# Side-chain swaps in an antibody Fv against UPF0235 protein AF_2072

The target was UPF0235 protein AF_2072 from Euryarchaeota.

Target sequence: MREAKDGVLISVHVSPGSKEVSFSYDEWRRAVEVRIKSPAKEGKANRELLGIFRQIFGEVELVSGEKSRSKVLKGKRE

Starting Fv: VH: QVQLVQSGAEVKKPGASVKVSCKASGYSFFISIMHWVRQAPGQGLEWMGYIFRAFGAIKYNEKFRGKATMTSDTSASTAYMELSSLRSDDTAVYYCARDSMDARGFDYWGQGTTVTVSS VL: DIVMTQSPSTLSASVGDRVTITCKASQDIDDRLAWYQQKPGKAPKLLISDATTLQSGVPSRFSGSGSGTEFTLTISSLQPDDFATYFCQQESDAPLTFGQGTKLEIK

Co-folded model of the target and the binder:
């Protein structure tokens, strides 16, 4: 994760279709590994991911990786 | 300025437990990873695990699973490590260390907490 | 676990010398390697991250090179302040293992 002037950039690797939502840190990718329940189809995974991160950071936007498991999100500082 | 200040030295008897604290200042504790590293007398460095506060993610070196318990209190910007069922070979200096956000490596370290286990 | 092997274990050198410390990983870790300096009774100090990136405030006589499984820390002209123990650490896969250390002593 990286601090920016007006927020936090969060590198995320998404594993869709999991039994439970869970988090870990992927040292190789330098990314938060996120397991989510939604399938990797039709933006469902993206919507679940953003919903989860909004609960943590409030305002969150998808910066890159809309069609990739490797994504960058931007969360509002505090 | 980033600073990690650890609790003071502890002398314990075998079978006891100890809880080491690491108070962070000068950065966002919530979104940072805190590592714990031990160094037995005259020995090298041994990674014990980390806590990633924002996501509640904790990872232990398997060698210390069941021995060490890592927790944190975000409102106090403090990480904790508890060692249970202490033995003489748990005698070591225990460090907390911050993971760098961009270029990896542990860029700031606490001063170390010496835990001595003796009968 | 990834085993990190440093060589030499002890190195004797004089002020002004160029010294090289080597770190080998038991598997490919790309550039996920850090170098630390530690003086007796003190916490380690980060010198280099990602194999080659010099940390702020670290003198330019320190440099790192390598990728994959072989890495080198070089001090181009030793100063009195450089006599210490040096550790490498991989950050590719947990557990984030350290090398056994290289003690750099006054000759």
């Amino acid at each position: 994760m990286r601090e920016a002037k007006d927020g936090v950039l969060i590198s995320v690797h998404v594993s869709p279709g999991s039994k439970e939502v869970s988090f870990s840190y992927d040292e190789w990718r330098r990314a938060v590994e996120v397991r989510i329940k939604s399938p990797a189809k039709e933006g469902k995974a993206n919507r679940e991911l953003l919903g989860i991160f909004r609960q943590i950071f409030g305002e969150v936007e998808l910066v890159s990786g809309e069609k990739s498991r490797s994504k960058v999100l931007k969360g509002k500082r505090e | 300025q980033v600073q990690l200040v650890q609790s003071g030295a502890e002398v314990k008897k075998p079978g006891a437990s100890v809880k080491v604290s690491c108070k962070a200042s000068g950065y966002s504790f919530f979104i940072s990873i805190m590592h714990w590293v031990r160094q037995a007398p005259g020995q090298g460095l041994e990674w014990m695990g980390y806590i990633f506060r924002a996501f509640g993610a904790i990872k232990y070196n398997e060698k210390f699973r069941g021995k060490a318990t890592m927790t944190s209190d975000t409102s106090a910007s403090t990480a904790y490590m508890e060692l249970s069922s202490l033995r003489s070979d748990d005698t070591a200096v225990y460090y907390c260390a911050r993971d760098s956000m961009d270029a990896r490596g542990f860029d700031y370290w606490g001063q170390g907490t010496t835990v001595t286990v003796s009968s | 676990d990834i085993v990190m092997t440093q060589s030499p274990s002890t190195l004797s050198a004089s002020v002004g010398d160029r010294v090289t410390i080597t770190c080998k990983a038991s598997q490919d870790i790309d550039d996920r390697l850090a170098w630390y300096q530690q003086k007796p009774g003190k916490a380690p100090k980060l010198l280099i991250s990602d194999a080659t990136t010099l940390q702020s405030g670290v003198p330019s006589r320190f440099s790192g090179s390598g990728s994959g499984t072989e890495f080198t820390l070089t001090i181009s002209s030793l100063q009195p302040d450089d006599f210490a123990t040096y550790f490498c650490q991989q950050e590719s896969d947990a557990p984030l293992t350290f090398g056994q250390g290289t003690k750099l002593e006054i000759k």

All structures and binding effects described here were computed, not measured.

## Variant 1: H:F55Y and H:R104K

With H:F55Y and H:R104K, the predicted interface was worse than that of the starting design, which remained the running best. (H: and L: mark the binder's heavy and light chains, each numbered sequentially; target residues have no prefix.) The swaps added a hydroxyl in CDR-H2 and kept a positive charge in CDR-H3. Neither design had a reliable pose, and the two effects could not be separated.

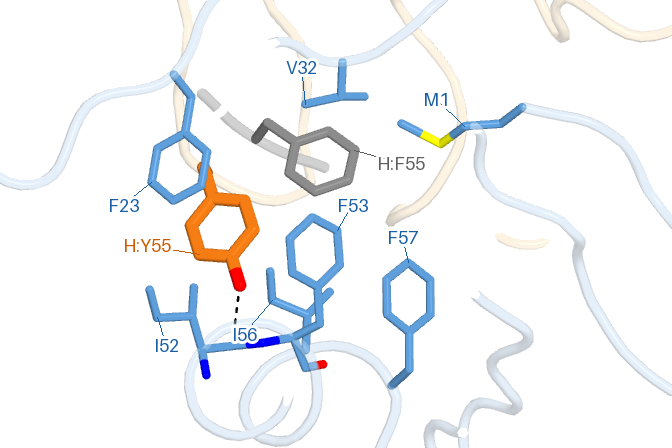
H:F55Y near M1, F23, F53 and F57, with the old side chain gray, the new one orange and target residues blue. In every panel, a dashed line is a polar contact in that particular model; some don't hold up in repeat predictions, and the text doesn't count them.

## Variant 2: H:R104F

Carrying H:R104F, the modelled complex appeared less stable than the running best. An aromatic ring replaced a flexible cation, but the pose stayed uncertain, leaving no contacts to explain the result.

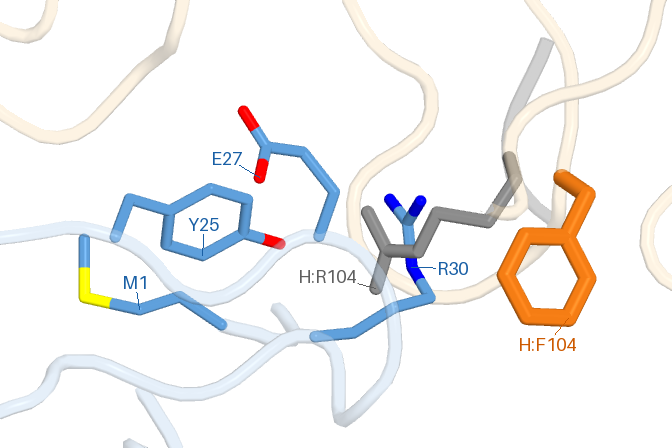
H:R104F with target residues M1, Y25, E27 and R30.

## Variant 3: H:F55L

As a result of H:F55L, predicted affinity fell. Leucine kept the position hydrophobic, which hinted that ring size or shape mattered, although neither model was firm enough to show why.

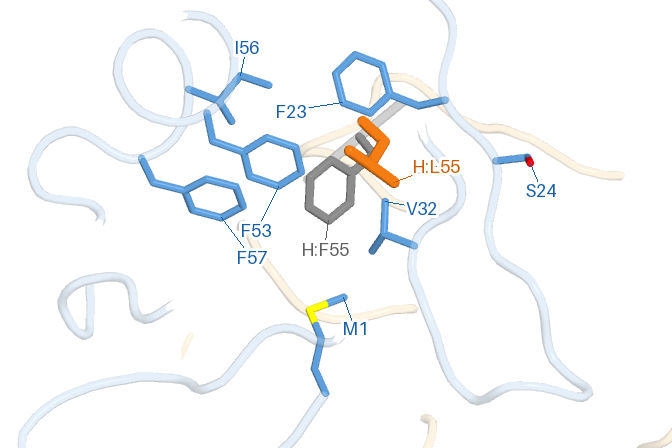
H:F55L with target residues including F23, V32, F53 and F57.

## Variant 4: H:F55W and L:D30L

Adding H:F55W and L:D30L was expected to weaken binding. One swap enlarged the CDR-H2 ring, and the other replaced a CDR-L1 acid with a hydrophobe. The binder still had no settled placement, and either swap could have been responsible.

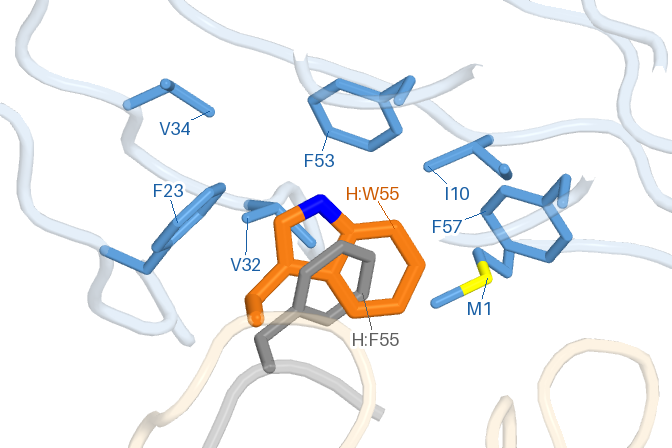
H:F55W with target residues including I10, F23, V34 and F53.

## Variant 5: L:R32W

The computed interface for L:R32W was poorer than that of the running best. A bulky indole replaced a charged hydrogen-bond donor in CDR-L1, but both poses were too doubtful to interpret.

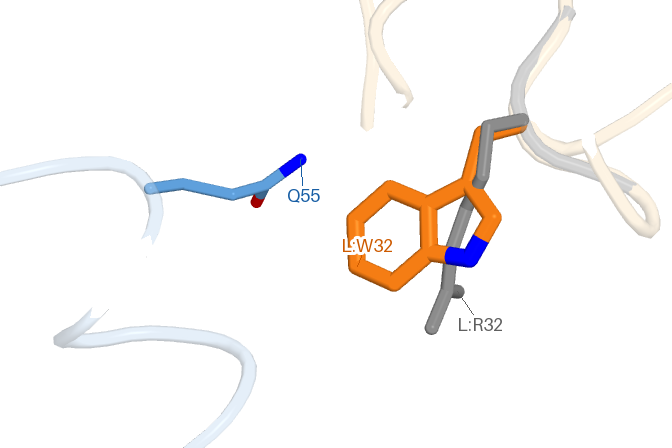
L:R32W beside target Q55, with the old binder laid onto the new pose.

## Variant 6: H:S28K and H:F55M

With H:S28K and H:F55M, the predicted complex looked less stable than the running best. CDR-H1 gained a positive charge, while CDR-H2 traded a rigid ring for a flexible thioether. No dependable pose emerged to locate the cost.

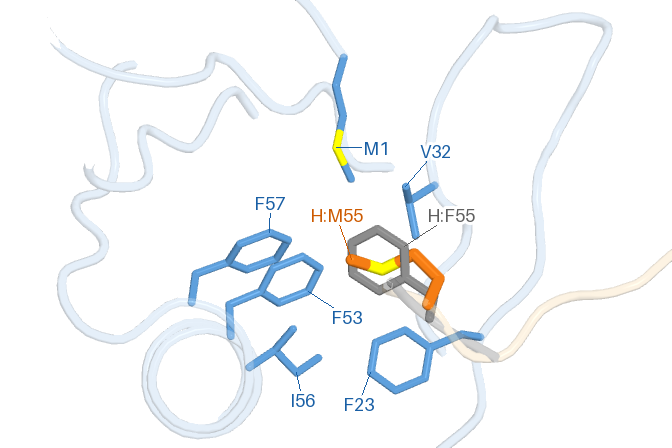
H:F55M with target residues M1, F23, V32, F53, I56 and F57.

## Variant 7: L:R32P

Predicted affinity dropped as a result of L:R32P, so the starting design was still the running best. Proline removed the charge and constrained the backbone. Since tryptophan had also fared worse, arginine itself may have been useful, though the uncertain poses could not confirm it.

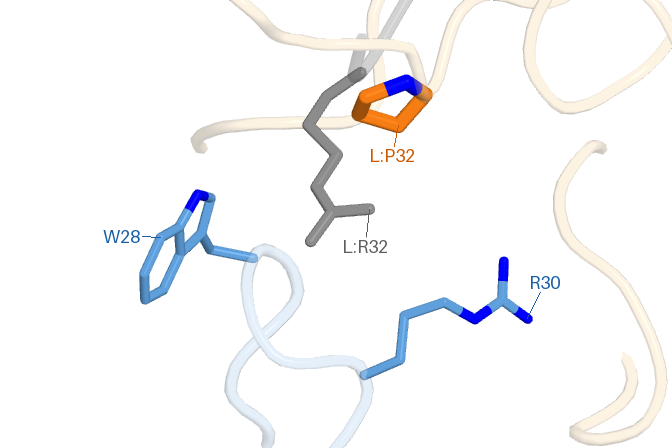
L:R32P with target residues W28 and R30.

## Variant 8: L:S92Y

Adding L:S92Y was expected to tighten binding, and this variant became the running best. The Fv now adopted a well-defined pose, with L:Y92 of CDR-L3 resting against W28. A tyrosine offers an indole far more surface than a serine does, which plausibly helped anchor the binder.

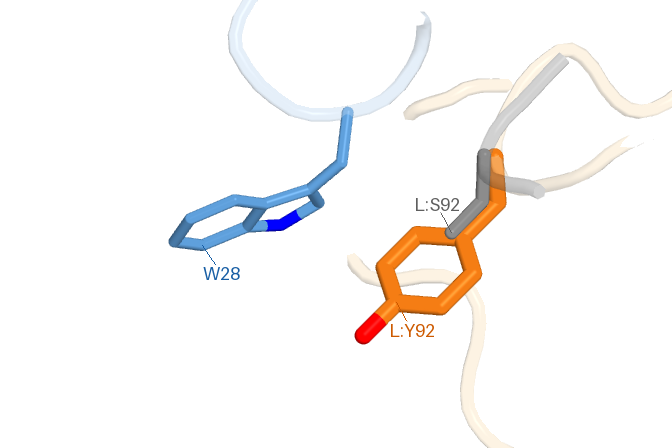
L:S92Y beside target W28.

## Variant 9: H:D102N

For H:D102N, the predicted interface was worse than that of the running best. H:D102 in CDR-H3 had lain against R2 and shared a backbone-to-backbone hydrogen bond with M1; with asparagine, the pose became uncertain again. The two side chains are nearly the same shape, so the likely loss was the negative charge beside R2.

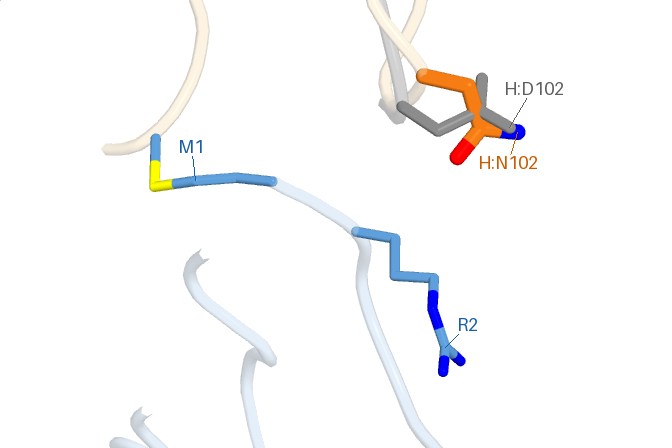
H:D102N with target residues M1 and R2.

## Variant 10: H:F55L

Carrying H:F55L, now alongside L:S92Y, the modelled complex appeared far less stable than the running best. H:F55 had sat in a hydrophobic pocket formed by M1, F23, V32, F53, I56 and F57, and with leucine the defined pose was lost. The smaller side chain probably could not fill that space or engage its aromatic walls as well. The earlier tyrosine, tryptophan and methionine variants were consistent with a close fit to phenylalanine, though each carried a second swap.

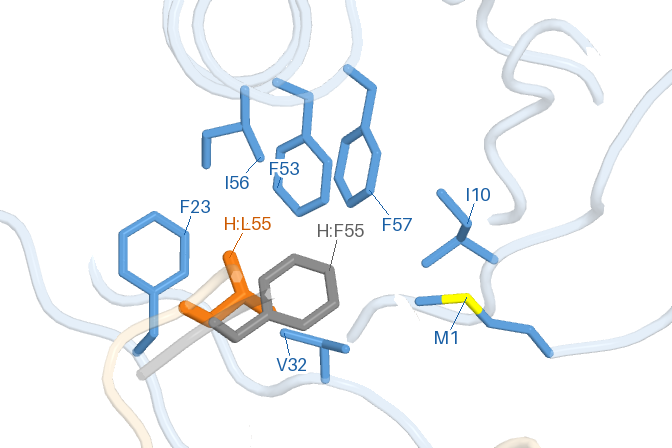
H:F55L among target residues M1, I10, F23, V32, F53, I56 and F57.

## Variant 11: H:A57I

H:A57I brought a large gain in predicted affinity and joined the running best. In CDR-H2, alanine had only grazed Y25, whereas isoleucine lay along F23, S24 and Y25. The branched hydrophobe probably filled empty space over this target strand, next to the H:F55 pocket. Elsewhere, H:M101 picked up contact with E3, and L:R32 lost a hydrogen bond to the E27 backbone.

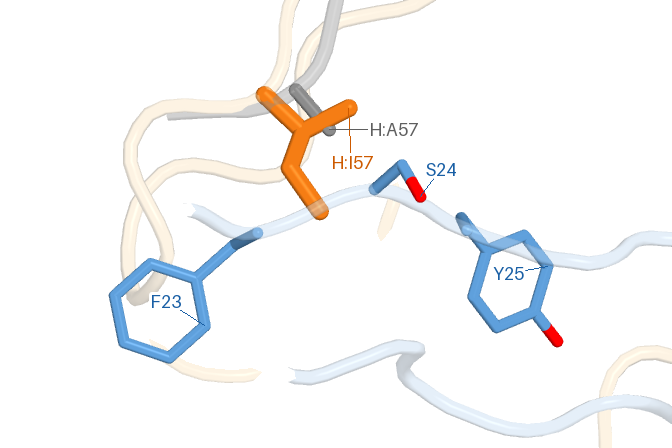
H:A57I with target residues F23, S24 and Y25.

## Variant 12: H:F52L

Adding H:F52L was expected to leave binding about the same, and the swap was not kept. This CDR-H2 phenylalanine had touched M1, Y25 and V32, while leucine reached only M1. The salt bridge from H:K59 to E27 also disappeared. Those lost contacts apparently contributed little, in contrast to the packing around H:F55.

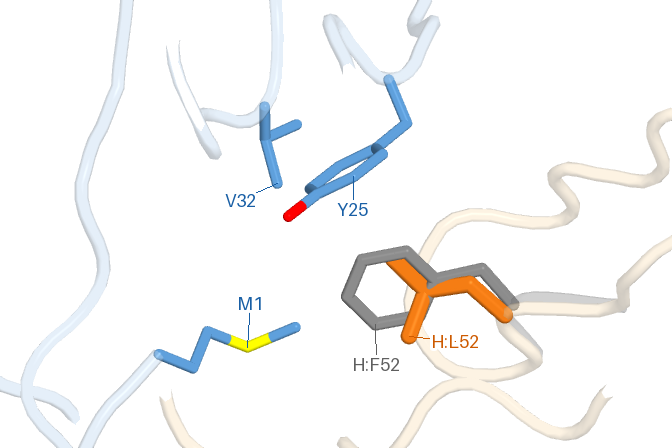
H:F52L with target residues M1, Y25 and V32.

## Variant 13: H:R53P and H:R104G

With H:R53P and H:R104G, the computed interface was better than that of the running best, and both swaps were carried forward. Neither arginine nor proline at H:53, in CDR-H2, made a persistent target contact. H:R104 had pressed against R30, bringing two positive charges together, whereas glycine only brushed it.

Relief of that repulsion was a plausible contribution. The neutral H:R104F had fared worse in the starting design, however, so shedding bulk may also have mattered. Proline could equally have helped by shaping its loop, and neither swap was tested alone.

The surroundings shifted too. H:M101 reached Y25, and H:D102 gained packing against M1 and a hydrogen bond to its backbone. H:F52 lost contact with V32, H:I57 left Y25, and the H:K59 salt bridge to E27 broke.

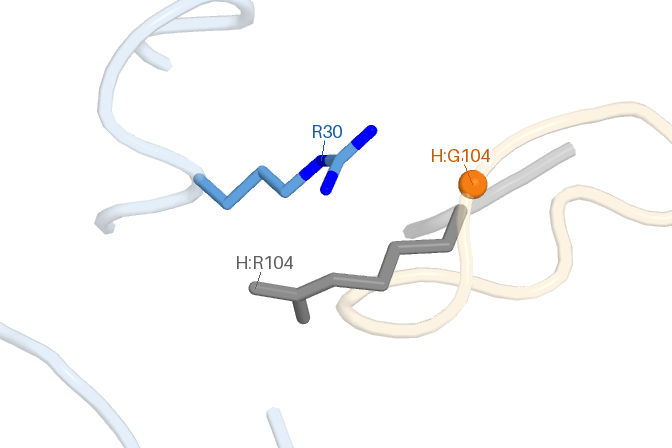
H:R104G beside target R30.

## Variant 14: H:Y50R

Carrying H:Y50R, the predicted complex appeared less stable than the running best. H:Y50 in CDR-H2 had packed against Y25 and E27 and hydrogen-bonded to the latter. Arginine still touched Y25, bonded to its backbone and formed a salt bridge with E27. Those polar contacts may not have repaid the loss of ring packing and the cost of desolvating a flexible, charged side chain.

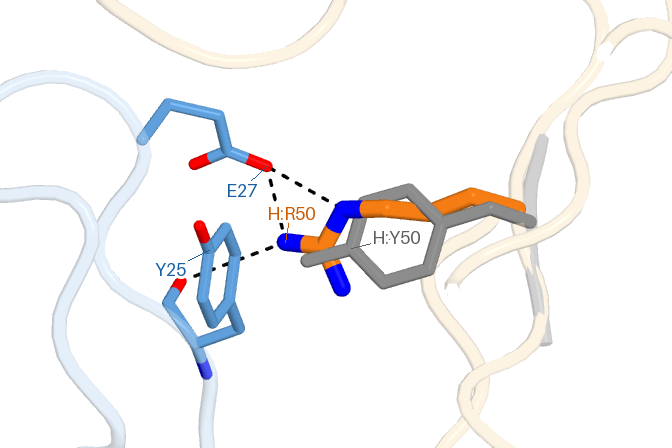
H:Y50R with target residues Y25 and E27.

## Variant 15: L:Y92L

With L:Y92L, predicted affinity was essentially unchanged, so tyrosine stayed. Leucine preserved the packing against W28 and added a main-chain hydrogen bond to its backbone. H:I57 regained Y25, while L:L96 lost contact with E27. W28 therefore seemed to need a sizeable nonpolar partner, though not necessarily an aromatic one.

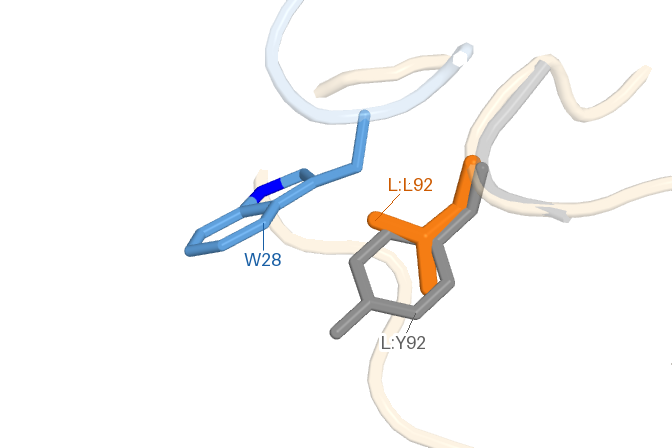
L:Y92L beside target W28.

## The final design

The overall best was variant 13, which carried L:S92Y, H:A57I, H:R53P and H:R104G. It had a confidently modelled interface and was predicted to bind far better than the start.

Final Fv: VH: QVQLVQSGAEVKKPGASVKVSCKASGYSFFISIMHWVRQAPGQGLEWMGYIFPAFGIIKYNEKFRGKATMTSDTSASTAYMELSSLRSDDTAVYYCARDSMDAGGFDYWGQGTTVTVSS VL: DIVMTQSPSTLSASVGDRVTITCKASQDIDDRLAWYQQKPGKAPKLLISDATTLQSGVPSRFSGSGSGTEFTLTISSLQPDDFATYFCQQEYDAPLTFGQGTKLEIK

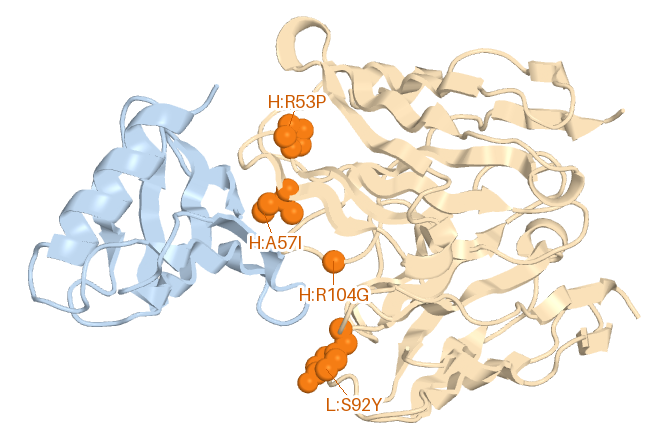
The whole final complex, with the target pale blue, the binder pale orange and side chains that differ from the start as orange spheres.

## What this target wants from a binder

The predictions favored hydrophobic packing at three sites: phenylalanine at H:55 in the pocket lined by F23, V32, F53, I56 and F57; isoleucine at H:57 along the adjoining strand; and tyrosine or leucine at L:92 against W28. H:F30, H:I31, H:I33 and H:M101 extended that surface but were never varied, and H:52 tolerated leucine in place of phenylalanine.

Around this core, the models preferred an acid at H:102, which in the final design formed a salt bridge with R2, and tyrosine at H:50 against Y25 and E27. They also favored keeping L:R32, which hydrogen-bonded to the W28 backbone despite lying near the like-charged R30. R30 itself paired with L:D50, and glycine at nearby H:104 was favored in combination with proline at H:53.

The predictions argued against replacing H:F55, neutralizing H:D102, putting tryptophan or proline at L:32, or trading H:Y50 for a salt-bridging arginine. More tentatively, they disfavored a bulky side chain at H:104.